A binder for a surface that mixes exposed aromatic and aliphatic side chains with charged ones faces a double task: it must cover the greasy groups while leaving the neighbouring charges with partners or with water. Such a surface is found on the target here, a ribbon-helix-helix domain-containing protein from Bacillota, and the binder is a 122-residue nanobody. All structures and binding effects described are computational estimates that only experiment could confirm.

Target sequence: MNEEKKEWSVKISLFYREYQELKDIAYELDISVKKLVNKSIKYALKDYKENKSIKRSDKILFLEDDKLKVYSFKIKEKHYEKLKKISDKVDMNVKELVRCILSQYPSFVQQSEERLLEDIWRI

Starting nanobody: QVQLQESGGGLVQAGGSLRLSCAASGTTLRINATGWYRQAPGKERELVASILPGDITGYADSVKGRFTISRDNAKNTVYLQMNSLKPEDTAVYYCAVIVVDEDDPGSSETYWGQGTQVTVSS

Computed backbone of the complex, before any changes:
Amino acid sequence: MNEEKKEWSVKISLFYREYQELKDIAYELDISVKKLVNKSIKYALKDYKENKSIKRSDKILFLEDDKLKVYSFKIKEKHYEKLKKISDKVDMNVKELVRCILSQYPSFVQQSEERLLEDIWRI
Amino acid sequence: QVQLQESGGGLVQAGGSLRLSCAASGTTLRINATGWYRQAPGKERELVASILPGDITGYADSVKGRFTISRDNAKNTVYLQMNSLKPEDTAVYYCAVIVVDEDDPGSSETYWGQGTQVTVSS
């Protein structure tokens, strides 16, 4: 019980628009940003297990006037341990892996959760 | 101090290729955001490509499929490979790096290179 509640704090640099998108998705799903981040990692870890790859956006473009800031996210220990094992095999540390995950997987969580809600309403 | 040195510009015929380089000292590009900007005569400066930690890349619509941004962490250098060049790509190209201090929340600064001229003749 307590081991599953232990968390790691990870500092990630994000542009304002990236952080606002996290907040907007979390708001639309009625969950915390923390929960969205941990769900995003869960989905990415599933992709890695199945496909040996983690998706990243190739469409992010940022203007000079967007602010780049450091944000801290709390990550469940189970997720952190799995990310650490992946980081030992690739040329990315855990922070870079989380940064990569946050570029794509919050949108995937949103799409998956919205589809589930639509299926419920159609009953 | 942070210094950026661009190279690789020049004159090329339409359909040709050039590779721009941005070598950095005083900061580590692996942990920062790097962008290539361009400014043509009489136009506003525009961001054409960016690369973030985790190798997250982005492109302006006008260059998608023709330009590729990449980073060599061992050389602390960011590249812009420009293929299928058009006269419209003629501009001064600037490298810019947004540097974040993880120990000073909310702090970031942007550093610019001096620019390199790219001229595409028809």

Residues are numbered sequentially along each chain, without an antibody numbering scheme, and all mutations are in the binder. In the starting model, the binder's A33, L52 and I98 meet target F15, its I98 and V100 rest on target L68, and its L47 lies against target F62 and L63. Binder I56 packs against a helix carrying R99, C100 and S103, while binder R30 and E102 form salt bridges with target E96 and K95, respectively. This design is the first baseline, and each mutant is built on the current baseline and compared with it.

P53Y, in CDR2, is predicted to diminish binding sharply. The proline only grazes target R99, and the tyrosine mutant has no reliably modelled complex. Proline restricts the backbone, so its value may lie in shaping the loop, although the ring of tyrosine may also be too large here.

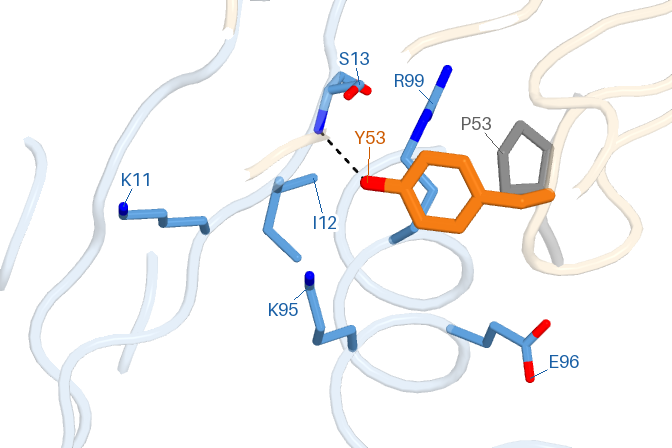
P53Y near target K95, E96 and R99, with the old side chain in gray, the new one in orange and target residues in blue. Only one of the repeated predictions is pictured each time, with dashes for its possible hydrogen bonds; the description keeps to bonds found in a majority of the models.

V100W is also predicted to bind far worse. This CDR3 valine packs against target L68, whereas tryptophan leaves the binder's placement uncertain. Both are hydrophobic, but a compact aliphatic group probably fits where a broad indole cannot.

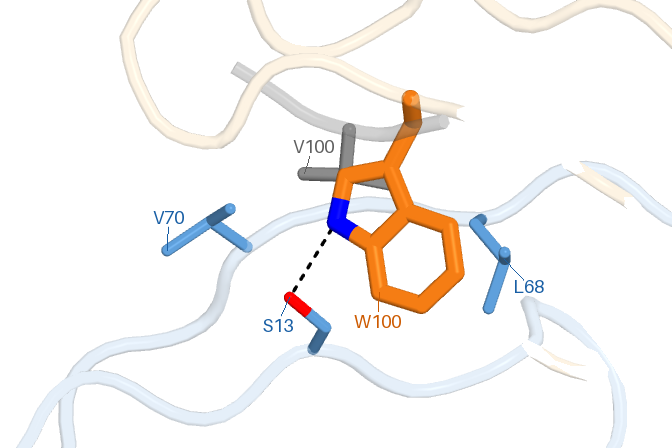
V100W with target S13, L68 and V70.

With D55A, the nanobody is predicted to bind worse. The CDR2 aspartate makes only glancing contact with target R56, yet no dependable binding arrangement emerges with alanine. The carboxylate may stabilize the loop or favor the nearby positive charge.

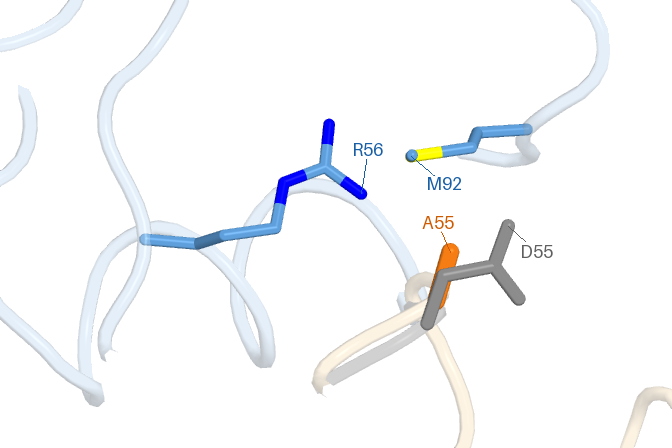
D55A beside target R56 and M92.

D55G is predicted to diminish binding greatly. The light contact with target R56 again gives way to an ill-defined complex. Glycine removes the side chain and frees the backbone, which could loosen CDR2 further.

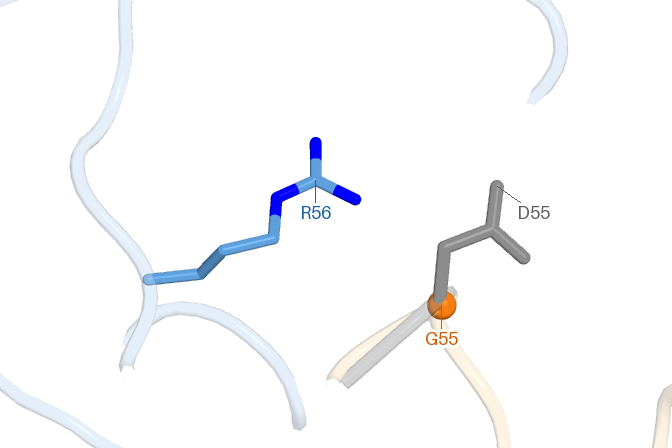
D55G near target R56, with the mutant superimposed on the earlier design's pose.

The double mutant D55S+E102V is predicted to bind much worse. It removes both the aspartate near target R56 and the CDR3 glutamate paired with target K95, and cannot be placed with confidence. Losing the salt bridge may matter, but changes at position 55 are costly on their own, so the blame cannot be divided.

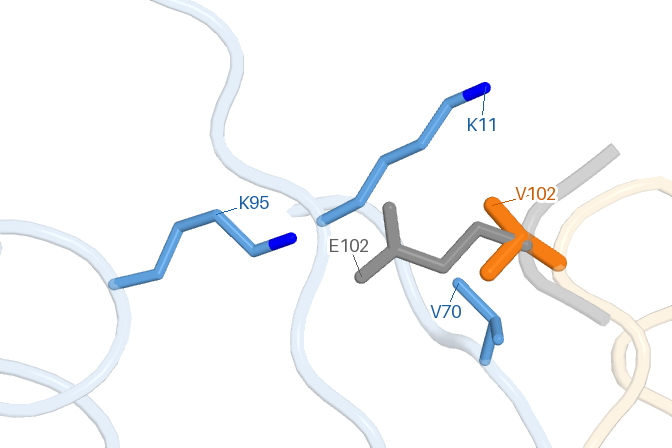
E102V with target K11, V70 and K95, the mutant being overlaid on the earlier design's pose.

T57A is predicted to boost binding. The CDR2 threonine brushes the target loop at S57, D58 and K59, and alanine still brushes S57 and D58. A smaller group may let the loops settle together more easily, though these faint contacts do not establish a cause. The mutant becomes the baseline.

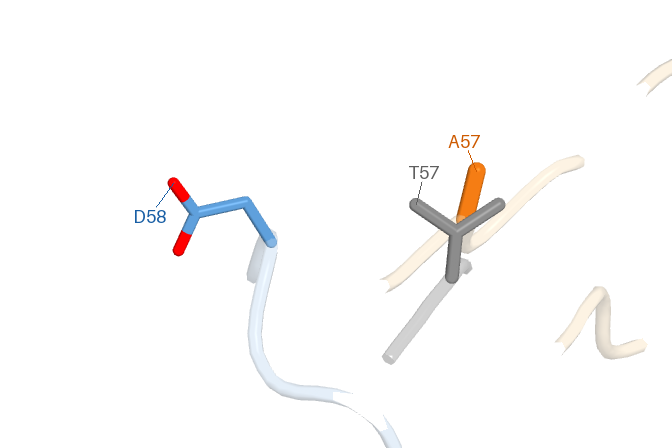
T57A next to target D58.

Y59V+D103S is predicted to bind better. In CDR2, valine retains the tyrosine's slight contact with target D58 and also reaches target I60, a suitable aliphatic neighbour. Position 103, in CDR3, has no persistent target contact before or after, but binder S108 gains a hydrogen bond to the backbone of target L68. Neither mutation can be credited separately, and both are carried forward.

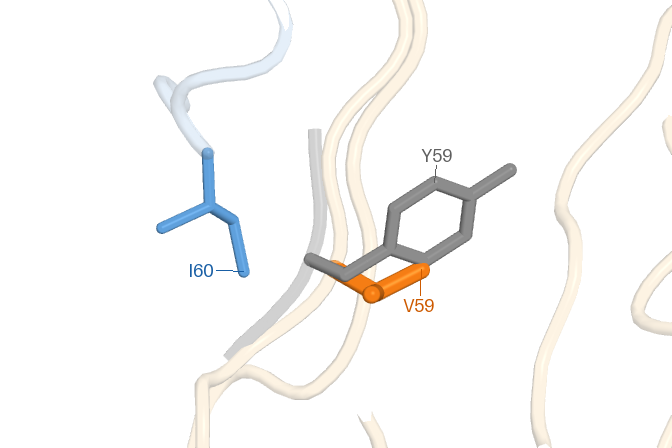
Y59V next to target I60.

A33Y is predicted to diminish binding severely. The CDR1 alanine sits against target F15 and F62. Tyrosine packs on target S13, F15 and L68 and hydrogen-bonds to R99 and the S13 backbone, but no longer packs on F62. Meanwhile, binder I56 loses its packing on target S57, and binder S108 its bond to target L68. The large ring seems to make its own contacts at the expense of the surrounding fit.

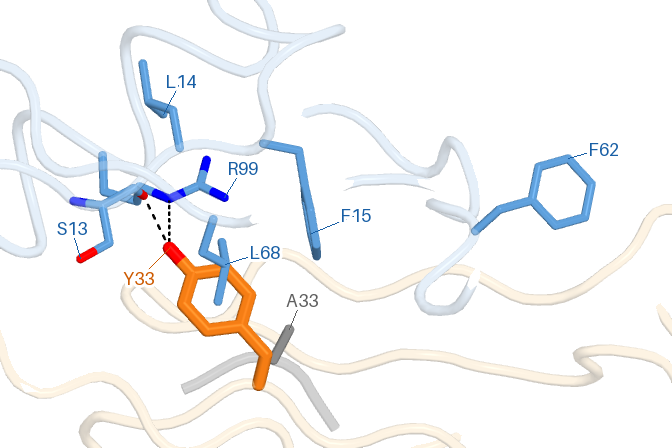
A33Y among target S13, F15, F62, L68 and R99.

I31L, also in CDR1, is predicted to bind worse. Either isomer only skims target S13, so the contacts do not explain the loss. The branching of isoleucine may better support the loop.

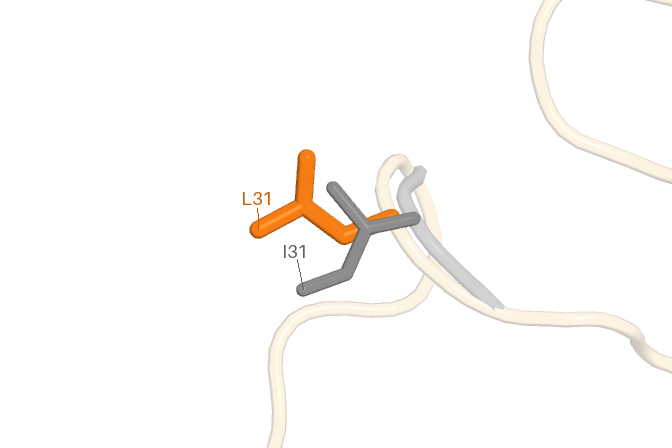
I31L, with no target residue close enough to be drawn.

For G54Y, the prediction is far worse binding. The CDR2 glycine lies lightly against target R56, M92, E96 and C100, and with tyrosine no convincing complex is found. There is probably little room for a side chain, and the turn may need backbone angles that glycine adopts most easily.

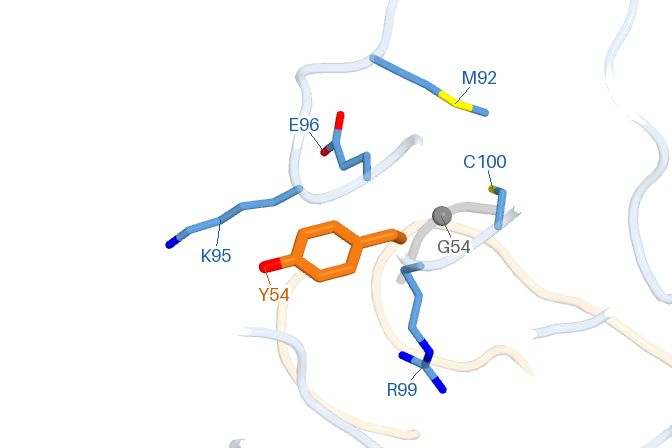
G54Y with target M92, K95, E96, R99 and C100.

R30N is predicted to diminish binding. The CDR1 arginine packs against target E96 and forms a salt bridge with it, while asparagine keeps no steady hold on the target. A short, neutral amide appears to lack both the reach and the charge required.

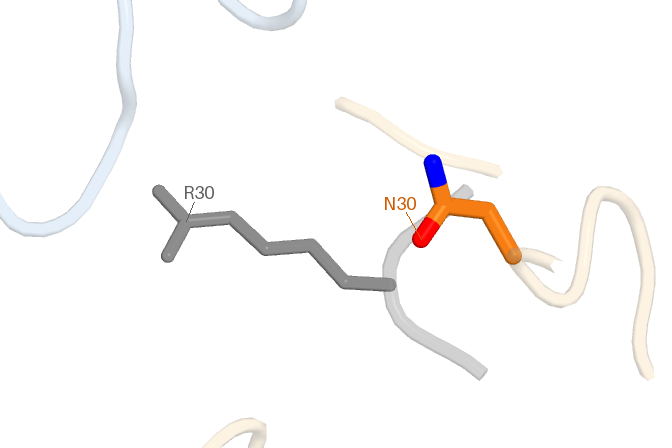
R30N, with the old binder laid onto the new pose and no target residue near enough to be drawn.

D55T+A96T is predicted to bind worse. In the present baseline, binder D55 hydrogen-bonds through its backbone to target R56 and packs against target M92; threonine keeps the bond but loses the packing. At position 96 in CDR3, both alanine and threonine rest on target F62. The result agrees with a preference for aspartate at 55, although a hydroxyl beside the phenyl ring could also contribute.

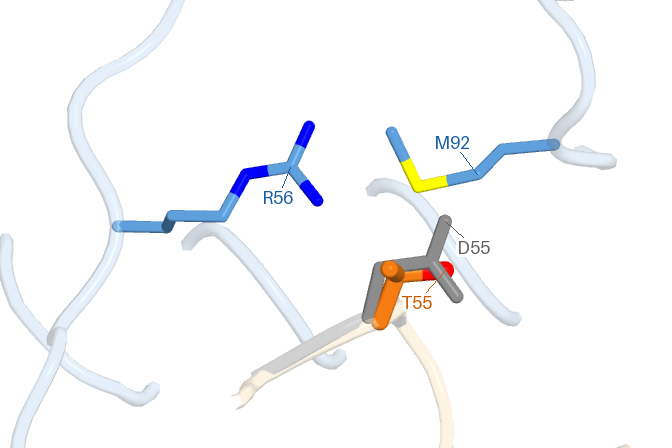
D55T beside target R56 and M92.

V97A, in CDR3, is predicted to diminish binding. Both residues make only marginal contact with target F62, and the differences appear elsewhere. Binder L52 gains packing on target R99, but binder R30 loses its packing and salt bridge with target E96, and binder A33 loses its packing on target F15. The valine may therefore brace the binding loops from within.

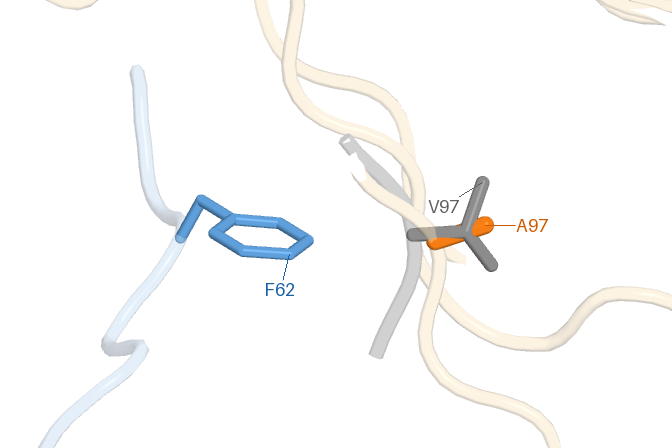
V97A near target F62.

D55M+G58Y is predicted to bind far worse. The CDR2 aspartate that engages target R56 and M92 is replaced, as is a glycine that skirts target D58, K59 and I60, and the resulting complex is poorly defined. Loss of the carboxylate, crowding by tyrosine or both could be responsible.

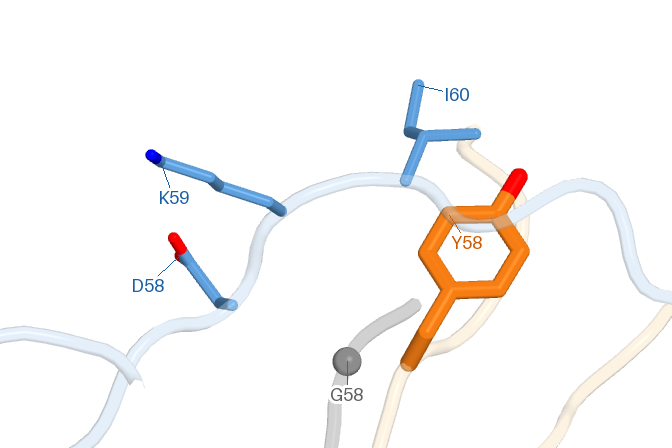
G58Y alongside target D58, K59 and I60.

T110P is predicted to boost binding. The CDR3 threonine scarcely reaches target E64, whereas proline packs against both F62 and E64. In addition, framework residue Y37 now packs on target E64, and binder D101 forms a backbone-to-backbone hydrogen bond with target L68. Proline offers a nonpolar face to the aromatic ring and may also hold CDR3 in a shape suited to this backbone pairing. The mutation joins the baseline.

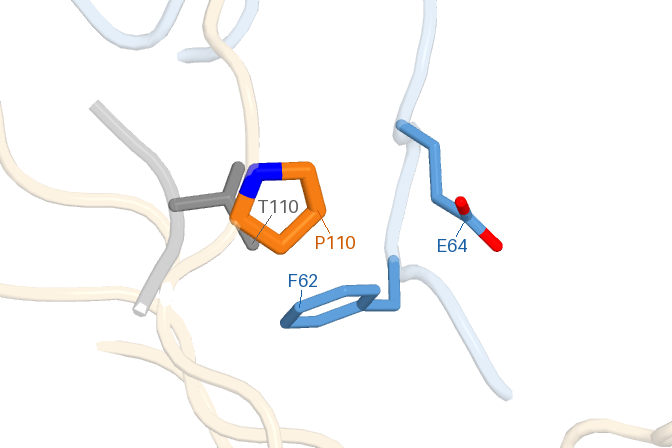
T110P with target F62 and E64.

E109K is predicted to leave binding essentially unchanged. Neither side chain at this CDR3 position contacts the target consistently, so the reversed charge is probably accommodated by solvent. The baseline keeps its glutamate.

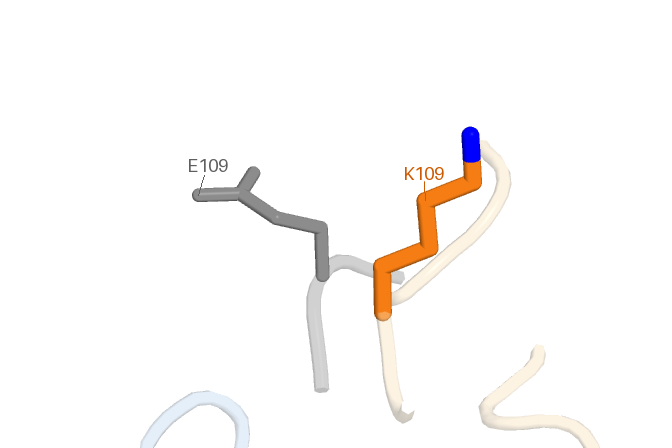
E109K, with no target residue within drawing range.

V97G is predicted to bind much worse. The valine's slight contact with target F62 is replaced by a complex that cannot be modelled reliably. The penalty grows from alanine to glycine, consistent with a need for internal support at the base of CDR3.

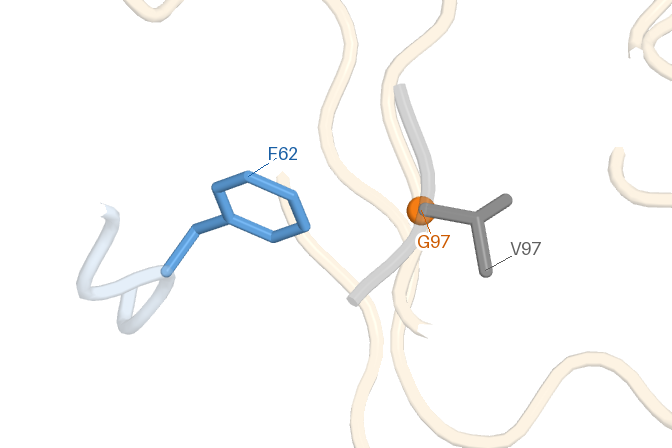
V97G near target F62, with the mutant superimposed on the earlier design's pose.

The best design is T57A+Y59V+D103S+T110P. It has a confidently modelled interface and is predicted to bind far better than the starting nanobody.

Final sequence: QVQLQESGGGLVQAGGSLRLSCAASGTTLRINATGWYRQAPGKERELVASILPGDIAGVADSVKGRFTISRDNAKNTVYLQMNSLKPEDTAVYYCAVIVVDESDPGSSEPYWGQGTQVTVSS

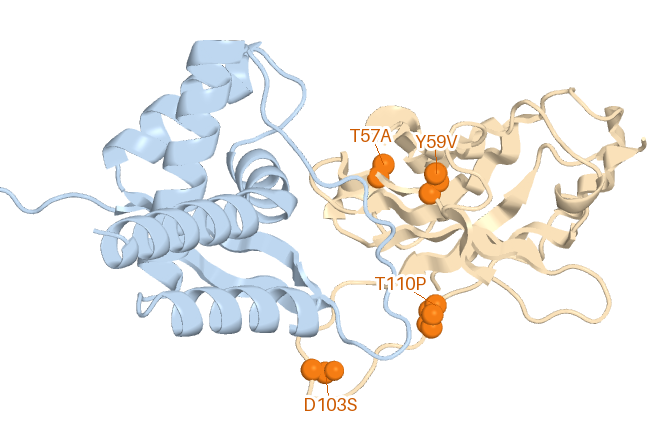
The final complex, with the target in pale blue, the binder in pale orange and side chains that differ from the start as orange spheres.

For this target, the predictions favor a close-fitting nonpolar cover over F15, F62 and L68, supplied by the binder's A33, L47, A96, I98, V100 and P110. Binder L52 adds packing on target L61, and binder I56 on the helix bearing R99, C100 and S103. Polar partners complete the modelled interface: binder R30 pairs with target E96, framework Y37 and R45 engage target E64, and binder S50 and D101 hydrogen-bond to the backbone of target L61 and L68, respectively.

The predictions also favor retaining residues that seem to shape the binder's loops, namely I31, P53, G54 and V97, together with aspartate at 55 beside target R56 and M92. Alanine is preferred at 57 and proline at 110, while V59 and S103 are supported only as a pair and position 109 tolerates either charge. The changes to avoid are large aromatic side chains at 33, 53, 54 and 100, loss of the long cation at 30, replacement of the aspartate at 55, and trimming of the valine at 97.